# Tuning a nanobody against BH2256

A tyrosine sits on a strand of BH2256, a protein from Halalkalibacterium halodurans, and our starting nanobody gathers residues from its CDR1 and CDR3 loops around it. Nothing here is measured: structures and binding effects are all computational predictions.

Target: MKCRWCEVENPINRTMTTYWELPSGLRAIQLKAVPSIYCSHCHIEEVDETILEELEDQLLLVDESAIPDETTYEQLMKMPRRLKRNYFKL

Starting nanobody: QVQLVESGGGLVQPGGSLRLSCAASGFSKSKVPDYWVRQAPGKGPEWLSHMEYIYADQKYTDSVKGRFTISRDNAKNTLYLQMNSLKPDDTAVYYCVAFAYGPSSLYYWGQGTQVTVSS

Modelled complex:
């Protein structure tokens, strides 16, 4: 894995607090303790790509009104997803 | 509308000091910018410092370590860069940067503020 800014292969696994815009565009939340990759050369820290994809999927499928304004990665990933019938009901 | 506004740049003599400010507005929830980046003419961007949110861990590139200090004021959604012992090599446009995750995860950049260090 190379840093996309400096191309150094020196990732450090950490956690970070993130600002997340919710899919509705009407709210943002603070999501804490998110697994991240830190580049020790350029000092950029970003959520790991695999974790990012999992979070994006979860946020599309949970009841947005049930998400607290501040929560953790672990708590968000434990939230129940909406029923499939409601997901495809249009 | 998300907006990052840098200020505090200018012309300064070698050995001098400047304090840059970057105020964020337009985010749905209070957010302080995350990084300072500079770009000298004809060079690529140099990520100078990261304001770590949880650990309060300030990281600096070697070229500015010991001379520059990053800080924040959460009540004003403002990120600061105190620059001391300035050198001609510090001449650049300085940007603050914020990253917001979401459906269109994006780096937001300010317009930049010019810092010129010369006699």
């Amino acid at each position: 894995m190379k840093c996309r800014w400096c191309e150094v292969e020196n990732p450090i696994n950490r956690t970070m607090t993130t600002y997340w815009e919710l899919p509705s565009g009407l709210r943002a939340i603070q999501l804490k303790a998110v697994p991240s990759i830190y580049c020790s050369h350029c000092h950029i820290e970003e959520v790991d790509e695999t974790i990012l994809e999992e979070l994006e999927d979860q946020l599309l499928l949970v009841d947005e009104s049930a998400i607290p304004d501040e929560t953790t990665y672990e708590q968000l990933m434990k939230m129940p997803r909406r029923l499939k019938r409601n997901y495809f009901k249009l | 509308q998300v907006q990052l506004v840098e200020s505090g740049g200018g012309l300064v003599q070698p050995g001098g000091s400047l304090r840059l400010s970057c105020a964020a507005s337009g985010f749905s929830k209070s957010k302080v910018p995350d990084y300072w980046v500079r770009q000298a003419p004809g060079k690529g961007p140099e990520w100078l410092s990261h304001m770590e949110y949880i650990y309060a861990d300030q990281k600096y590139t070697d070229s500015v370590k010991g001379r520059f200090t990053i800080s924040r004021d959460n009540a004003k959604n403002t990120l600061y860069l105190q620059m001391n012992s300035l050198k001609p090599d510090d001449t650049a446009v300085y940007y603050c940067v914020a990253f917001a995750y979401g459906p269109s995860s994006l780096y937001y950049w300010g317009q930049g503020t010019q810092v010129t260090v010369s006699s």

That tyrosine is the target's Tyr19. Numbering is sequential along each chain, with no antibody scheme. Every mutant is built on, and compared with, the best design so far.

## Mutant 1

Q: Does K31Y/I54D/A100I/L106R match, exceed or fall short of the starting design's predicted binding?

A: It exceeds it. In CDR2, Ile54 only grazed the target, whereas Asp54 lies against target Met16 and hydrogen-bonds to the side chain and backbone of target Thr17. Binder Tyr31 keeps the old lysine's contact with target Tyr19, binder residue 100 moves from that tyrosine to target Glu21, and binder Arg106 finds no steady partner.

The new hydrogen bonds are a plausible reason, though no mutation is tested alone. All four carry forward.

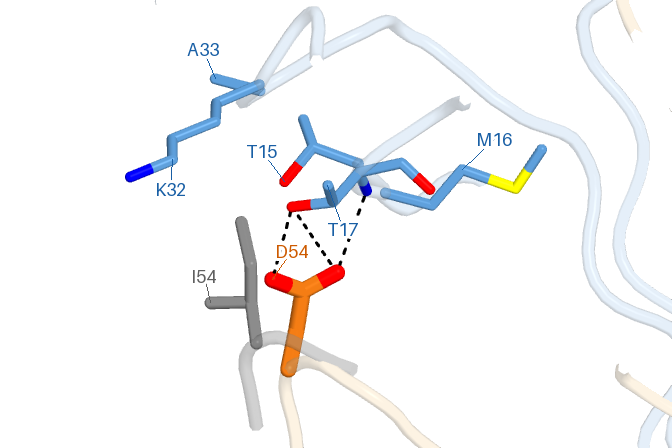
I54D near target Thr15, Met16 and Thr17, with the old side chain gray, the new one orange and target residues blue. The close-ups each come from a single predicted structure, whose polar contacts are dashed; the discussion ignores those that don't recur across predictions.

## Mutant 2

Q: What is the predicted effect of Y101R/S105N on binding?

A: Negative, strongly so, with no reliable pose. In CDR3, Tyr101 nestled among target Met16, Thr18, Trp20, Val47 and Leu52, and Ser105 also touched that leucine. This largely hydrophobic patch probably suits a charged arginine poorly.

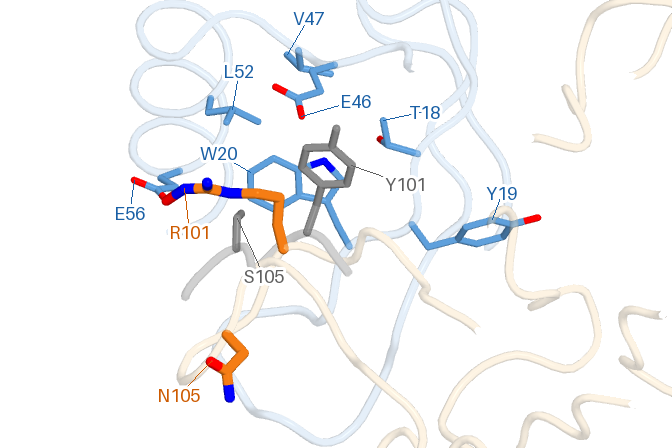
Y101R/S105N near target Trp20, Val47 and Leu52.

## Mutant 3

Q: Is S28N/Y31L/Y35R/S105I predicted to strengthen the nanobody's hold?

A: No, it gets far weaker, and placement becomes uncertain. Two binder rings disappear: Tyr31, which rested on target Tyr19, and Tyr35, which covered target Ile44 and hydrogen-bonded to the target's Glu45 backbone. Either loss could matter.

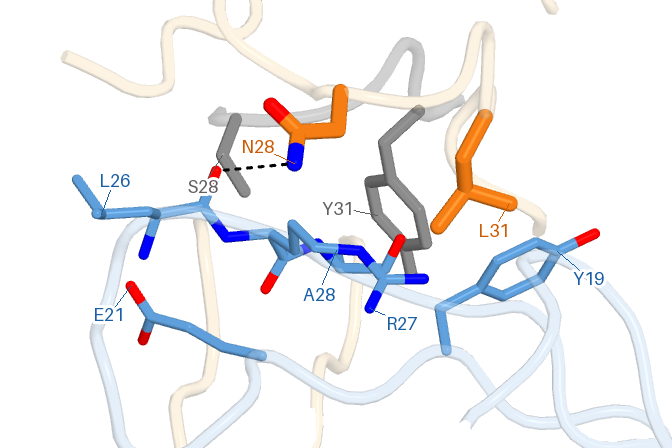
S28N/Y31L near target Tyr19, Glu21 and Ala28.

## Mutant 4

Q: How does Y31I/D54F/Y55E/Y101S compare with the best design so far in predicted binding?

A: It falls far short, without a convincing pose. Phenylalanine cannot reproduce binder Asp54's side-chain hydrogen bonding, and serine leaves little to fill the patch beside target Trp20. The binder's rings against target Tyr19 and Arg14 go too, so there are several suspects.

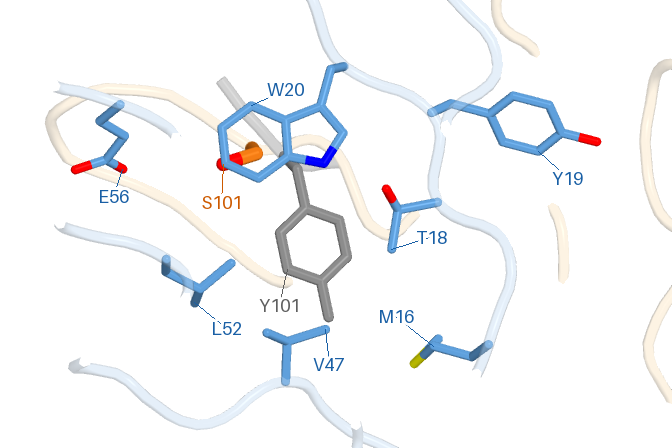
Y101S near target Thr18, Trp20 and Leu52.

## Mutant 5

Q: Which way does Y35V/K59V move predicted binding?

A: Down. Binder Val59 still touches target His43, but Val35 loses the tyrosine's contacts with target Ile44 and Glu45. The nanobody's framework Trp47 also lets go of target Trp5 and Ile44. Valine seems too short to support this side of the interface, and new contacts from binder Tyr53 do not compensate.

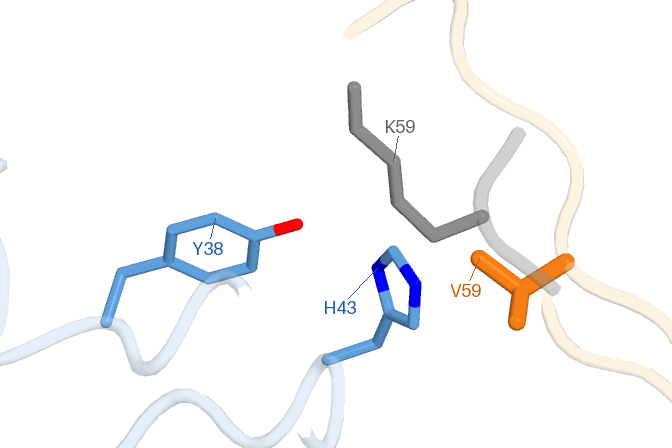
K59V near target Tyr38 and His43.

## Mutant 6

Q: Does S28T/Y35E/Y55F/G102F tighten the modelled grip?

A: No, it loosens greatly, and no dependable pose emerges. Binder Glu35 would bring negative charge toward target Glu45 and Glu46. Phe55 lacks the hydroxyl that probably bonded to the target's Thr15 backbone, and Phe102 adds bulk where glycine skimmed target Trp20.

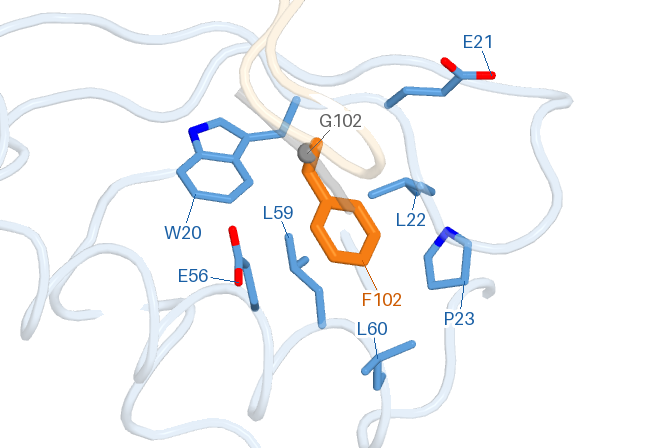
G102F near target Trp20, Glu21 and Glu56.

## Mutant 7

Q: Is E52L/G102L expected to retain, exceed or fall short of the best binding so far?

A: It falls far short, and the complex is left unresolved. Binder Glu52 sat near the like charge of target Glu45, but also formed a salt bridge with target Arg14. Leucine removes both the repulsion and the attraction, while a second leucine may crowd CDR3.

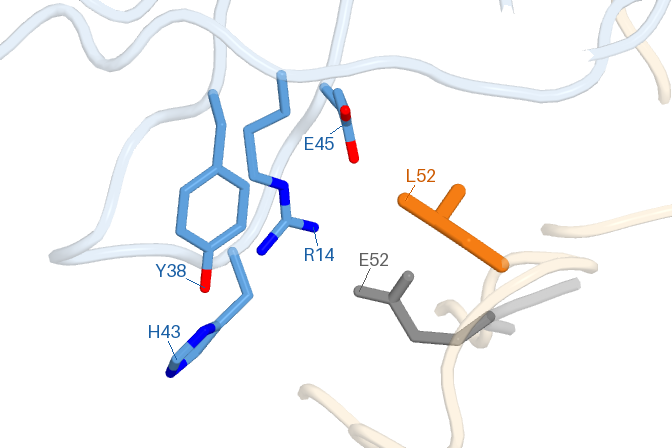
E52L near target Arg14 and Glu45.

## Mutant 8

Q: What is the computed effect of K29I/S30M/Y35K/E52D on binding?

A: Strongly negative, and the pose shifts. Binder Lys35 touches target Trp5 and Ile44 but lacks the tyrosine's hydrogen bond. Binder Asp52, perhaps too short, loses the bridge to target Arg14, and neither Ile29 nor Met30 finds a lasting partner. CDR2 also gives up its hydrogen bonds to target Thr17.

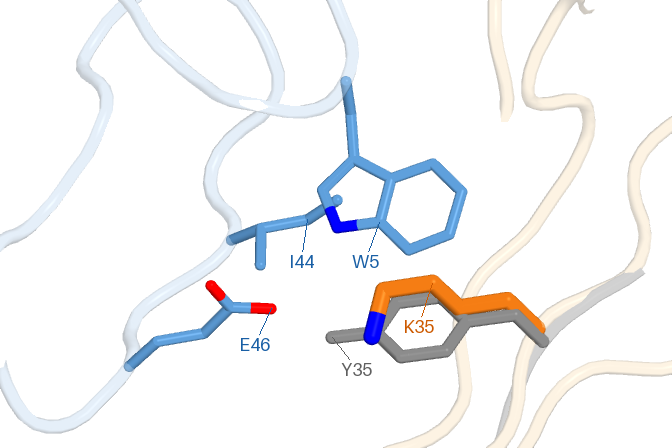
Y35K near target Trp5, Ile44 and Glu46, with the old binder laid onto the new pose.

## Mutant 9

Q: Is Y35N/S105Y predicted to bind more firmly?

A: No, much more weakly, with no trustworthy placement. Asparagine can hydrogen-bond, but probably lacks binder Tyr35's reach toward target Ile44 and Glu45. Meanwhile, a large ring replaces the small serine beside target Leu52.

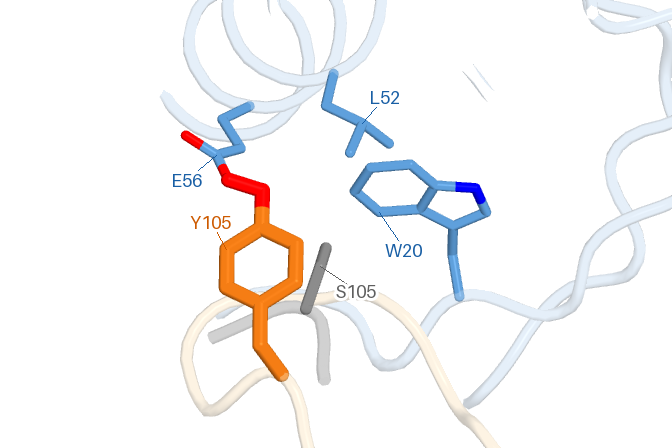
S105Y near target Trp20, Leu52 and Glu56.

## Mutant 10

Q: Does F99Y/Y101I retain, exceed or fall short of the best predicted binding so far?

A: It exceeds it. Binder Phe99 had no steady contact, but Tyr99 meets target Met16 and Glu46 and hydrogen-bonds to the target's Val47 backbone. It thus takes over the Met16 and Val47 interactions from binder Tyr101.

The smaller Ile101 keeps the contacts with target Thr18, Trp20 and Leu52, along with backbone pairing to target Tyr19 and Glu21. Binder Arg106 now forms a salt bridge with target Glu49. The two mutations appear to share out one tyrosine's work, and both carry forward.

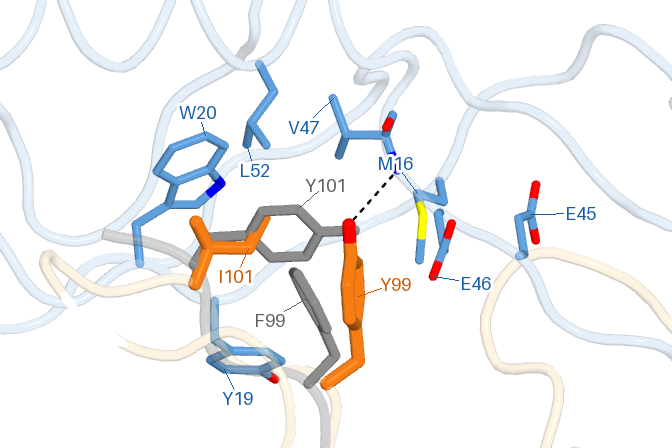
F99Y/Y101I near target Met16, Trp20, Val47 and Leu52.

## Mutant 11

Q: How does P33N/P103R affect predicted binding?

A: Negatively, by a wide margin. Neither proline touched the target much, and their replacements merely brush target Met16 and Glu56. Yet the pose moves, and binder Phe27 and Asp54 lose contacts. A change in loop shape is possible, though the contacts cannot establish it.

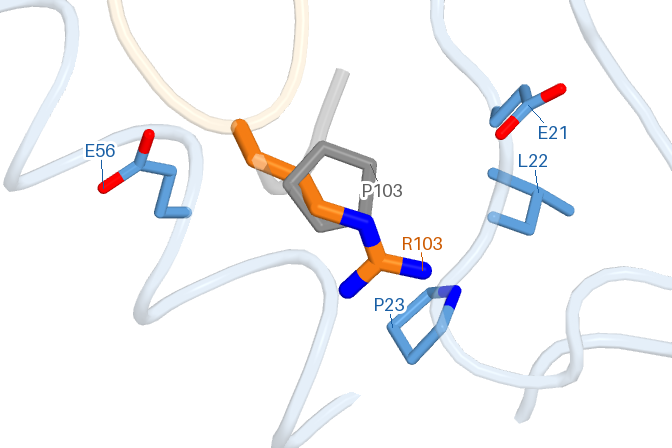
P103R near target Glu21, Pro23 and Glu56.

## Mutant 12

Q: Is Y55I/I101P/G102E/Y107W expected to strengthen binding?

A: No, it weakens sharply, with no clear pose. Binder Pro101 has no backbone NH to offer the target strand, and Glu102 would approach target Glu21, another acid. The binder tyrosines that hydrogen-bonded to target Thr15 and Glu46 are also gone.

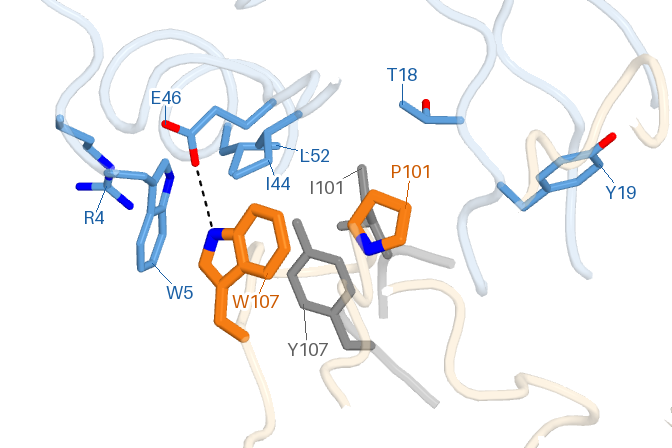
I101P/Y107W near target Trp5, Tyr19 and Glu46.

## Mutant 13

Q: Where does I101P/P103R stand against the best design so far in modelled binding?

A: It falls short. Binder Pro101 still touches target Thr18 and Trp20, but its backbone pairing with target Tyr19 and Glu21 vanishes. Binder Arg103 makes only glancing contact. Hydrophobic contact alone seems insufficient at position 101.

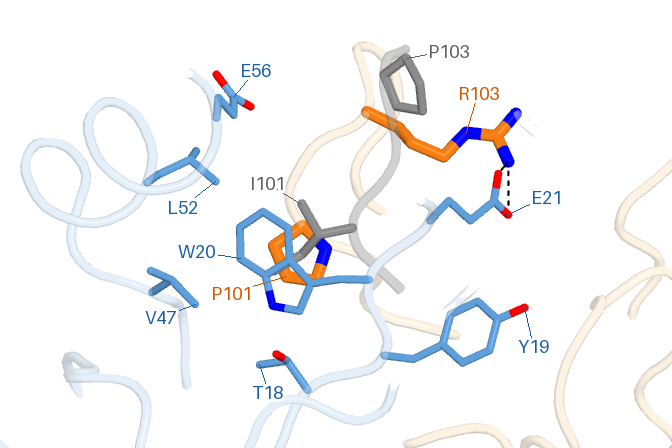
I101P/P103R near target Tyr19, Trp20 and Glu21.

## Mutant 14

Q: What is the predicted effect of S30Q/Y31V/I100V/Y107L?

A: Very negative, and the docking is uncertain. Binder Tyr31 and Ile100, by now both against target Tyr19, shrink to valine. Leucine also cannot reproduce binder Tyr107's hydrogen bond to target Glu46. The losses may add up.

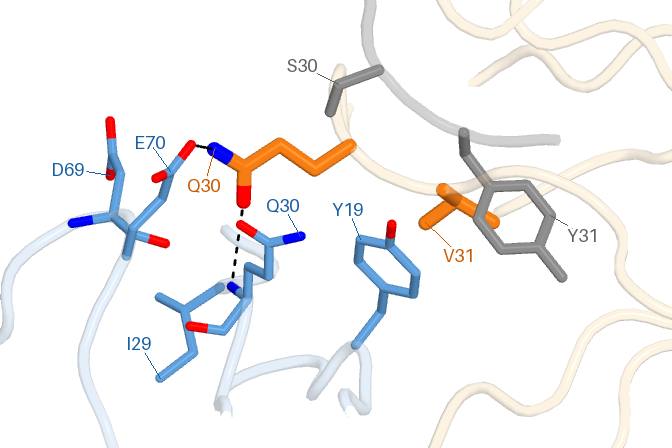
S30Q/Y31V near target Tyr19, Ile29 and Gln30.

## Mutant 15

Q: Does Y107A/Y108E improve the computed hold on the target?

A: No, it becomes far weaker, with no credible pose. Alanine strips away the ring that lay against target Trp5 and Glu46. Binder Tyr108 hydrogen-bonded to target Glu21, which a glutamate would more likely repel.

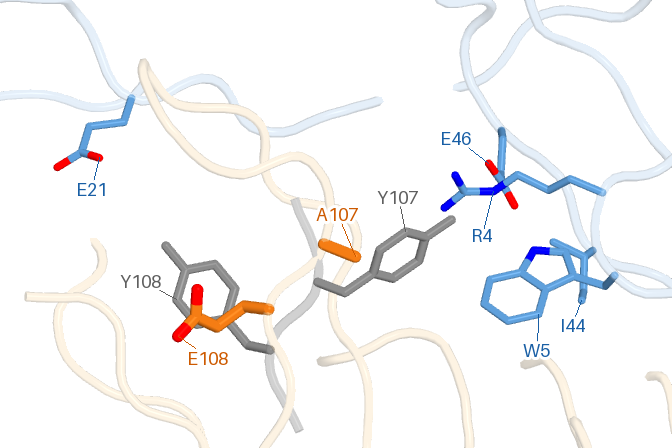
Y107A/Y108E near target Trp5, Glu21 and Glu46.

## Mutant 16

Q: Is P33Q/I100P/I101P/G102S predicted to match, beat or trail the best design so far?

A: It trails far behind, and its position is unresolved. Consecutive prolines remove backbone donors and constrain CDR3 just where it pairs with target Tyr19 and Glu21. That is a likely cause, though the other mutations may contribute.

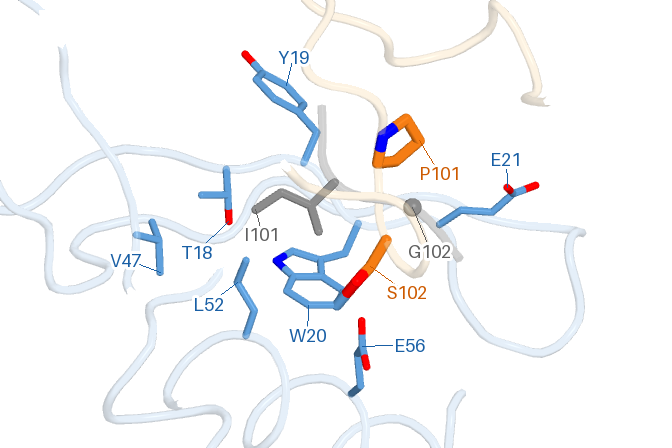
I101P/G102S near target Tyr19, Trp20 and Glu21.

## Mutant 17

Q: What does S30K/Y55W/Y99F/R106H do to expected binding?

A: Harm, and a lot of it, leaving no reliable pose. Binder Phe99 lacks the hydroxyl to bond with the target's Val47 backbone, and mostly neutral His106 is a poor partner for target Glu49. Tryptophan may also fit badly where binder Tyr55 met target Arg14.

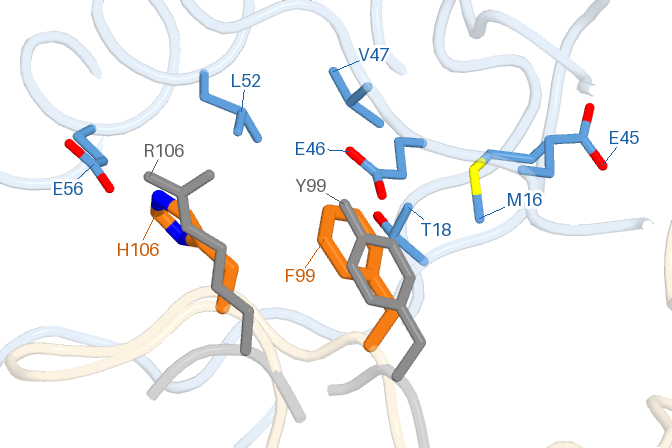
Y99F/R106H near target Met16, Val47 and Leu52.

## Mutant 18

Q: Is G102S/P103R predicted to strengthen binding?

A: No, it stays roughly where it was. Binder Ser102 settles against target Glu21, and Arg103 lies along target Pro23 and hydrogen-bonds to its backbone. Binder Tyr108 loses its bond to target Glu21, perhaps offsetting those gains.

The pair is not carried forward, but its tolerance suggests that the accompanying mutations mattered more in mutants 11, 13 and 16.

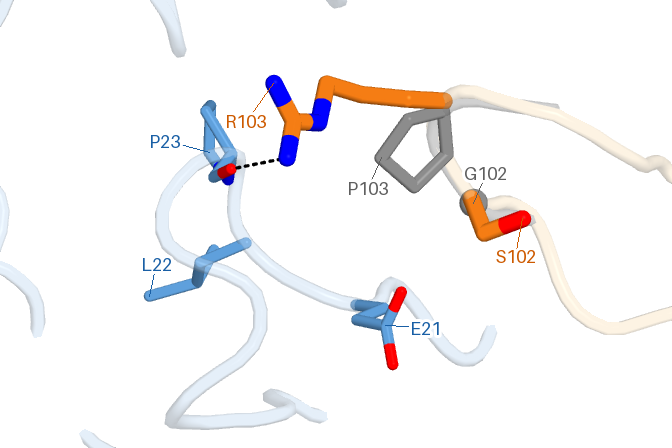
G102S/P103R near target Glu21, Leu22 and Pro23.

## What the target wants

The best design overall is mutant 10, which carries K31Y/I54D/F99Y/A100I/Y101I/L106R. It has a confidently modelled interface and is predicted to bind far better than the start.

Final nanobody: QVQLVESGGGLVQPGGSLRLSCAASGFSKSYVPDYWVRQAPGKGPEWLSHMEYDYADQKYTDSVKGRFTISRDNAKNTLYLQMNSLKPDDTAVYYCVAYIIGPSSRYYWGQGTQVTVSS

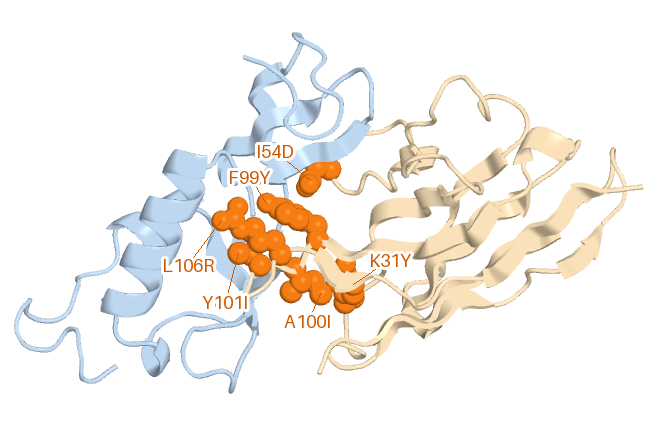
The final complex, with the target pale blue, the binder pale orange and side chains that differ from the start as orange spheres.

The predictions favor a CDR3 that pairs its backbone with target Tyr19 and Glu21 while placing a hydrophobic side chain, here Ile101, against target Trp20 and Leu52. Binder Tyr31 and Ile100 flank target Tyr19.

Around that core, they favor tyrosines that combine a ring with a hydrogen bond: binder Tyr35 for target Ile44 and Glu45, Tyr55 for Arg14 and Thr15, Tyr99 for Met16 and Val47, and Tyr107 for Trp5 and Glu46. The preferred polar partners are binder Asp54 for target Thr17, Glu52 for Arg14, and Arg106 for Glu49.

They argue against replacing binder Tyr35, putting proline, arginine or serine at 101, adding bulk at 102, or placing acids beside the target's glutamates without a positive partner. Because the mutations always come in groups, each preference remains an inference.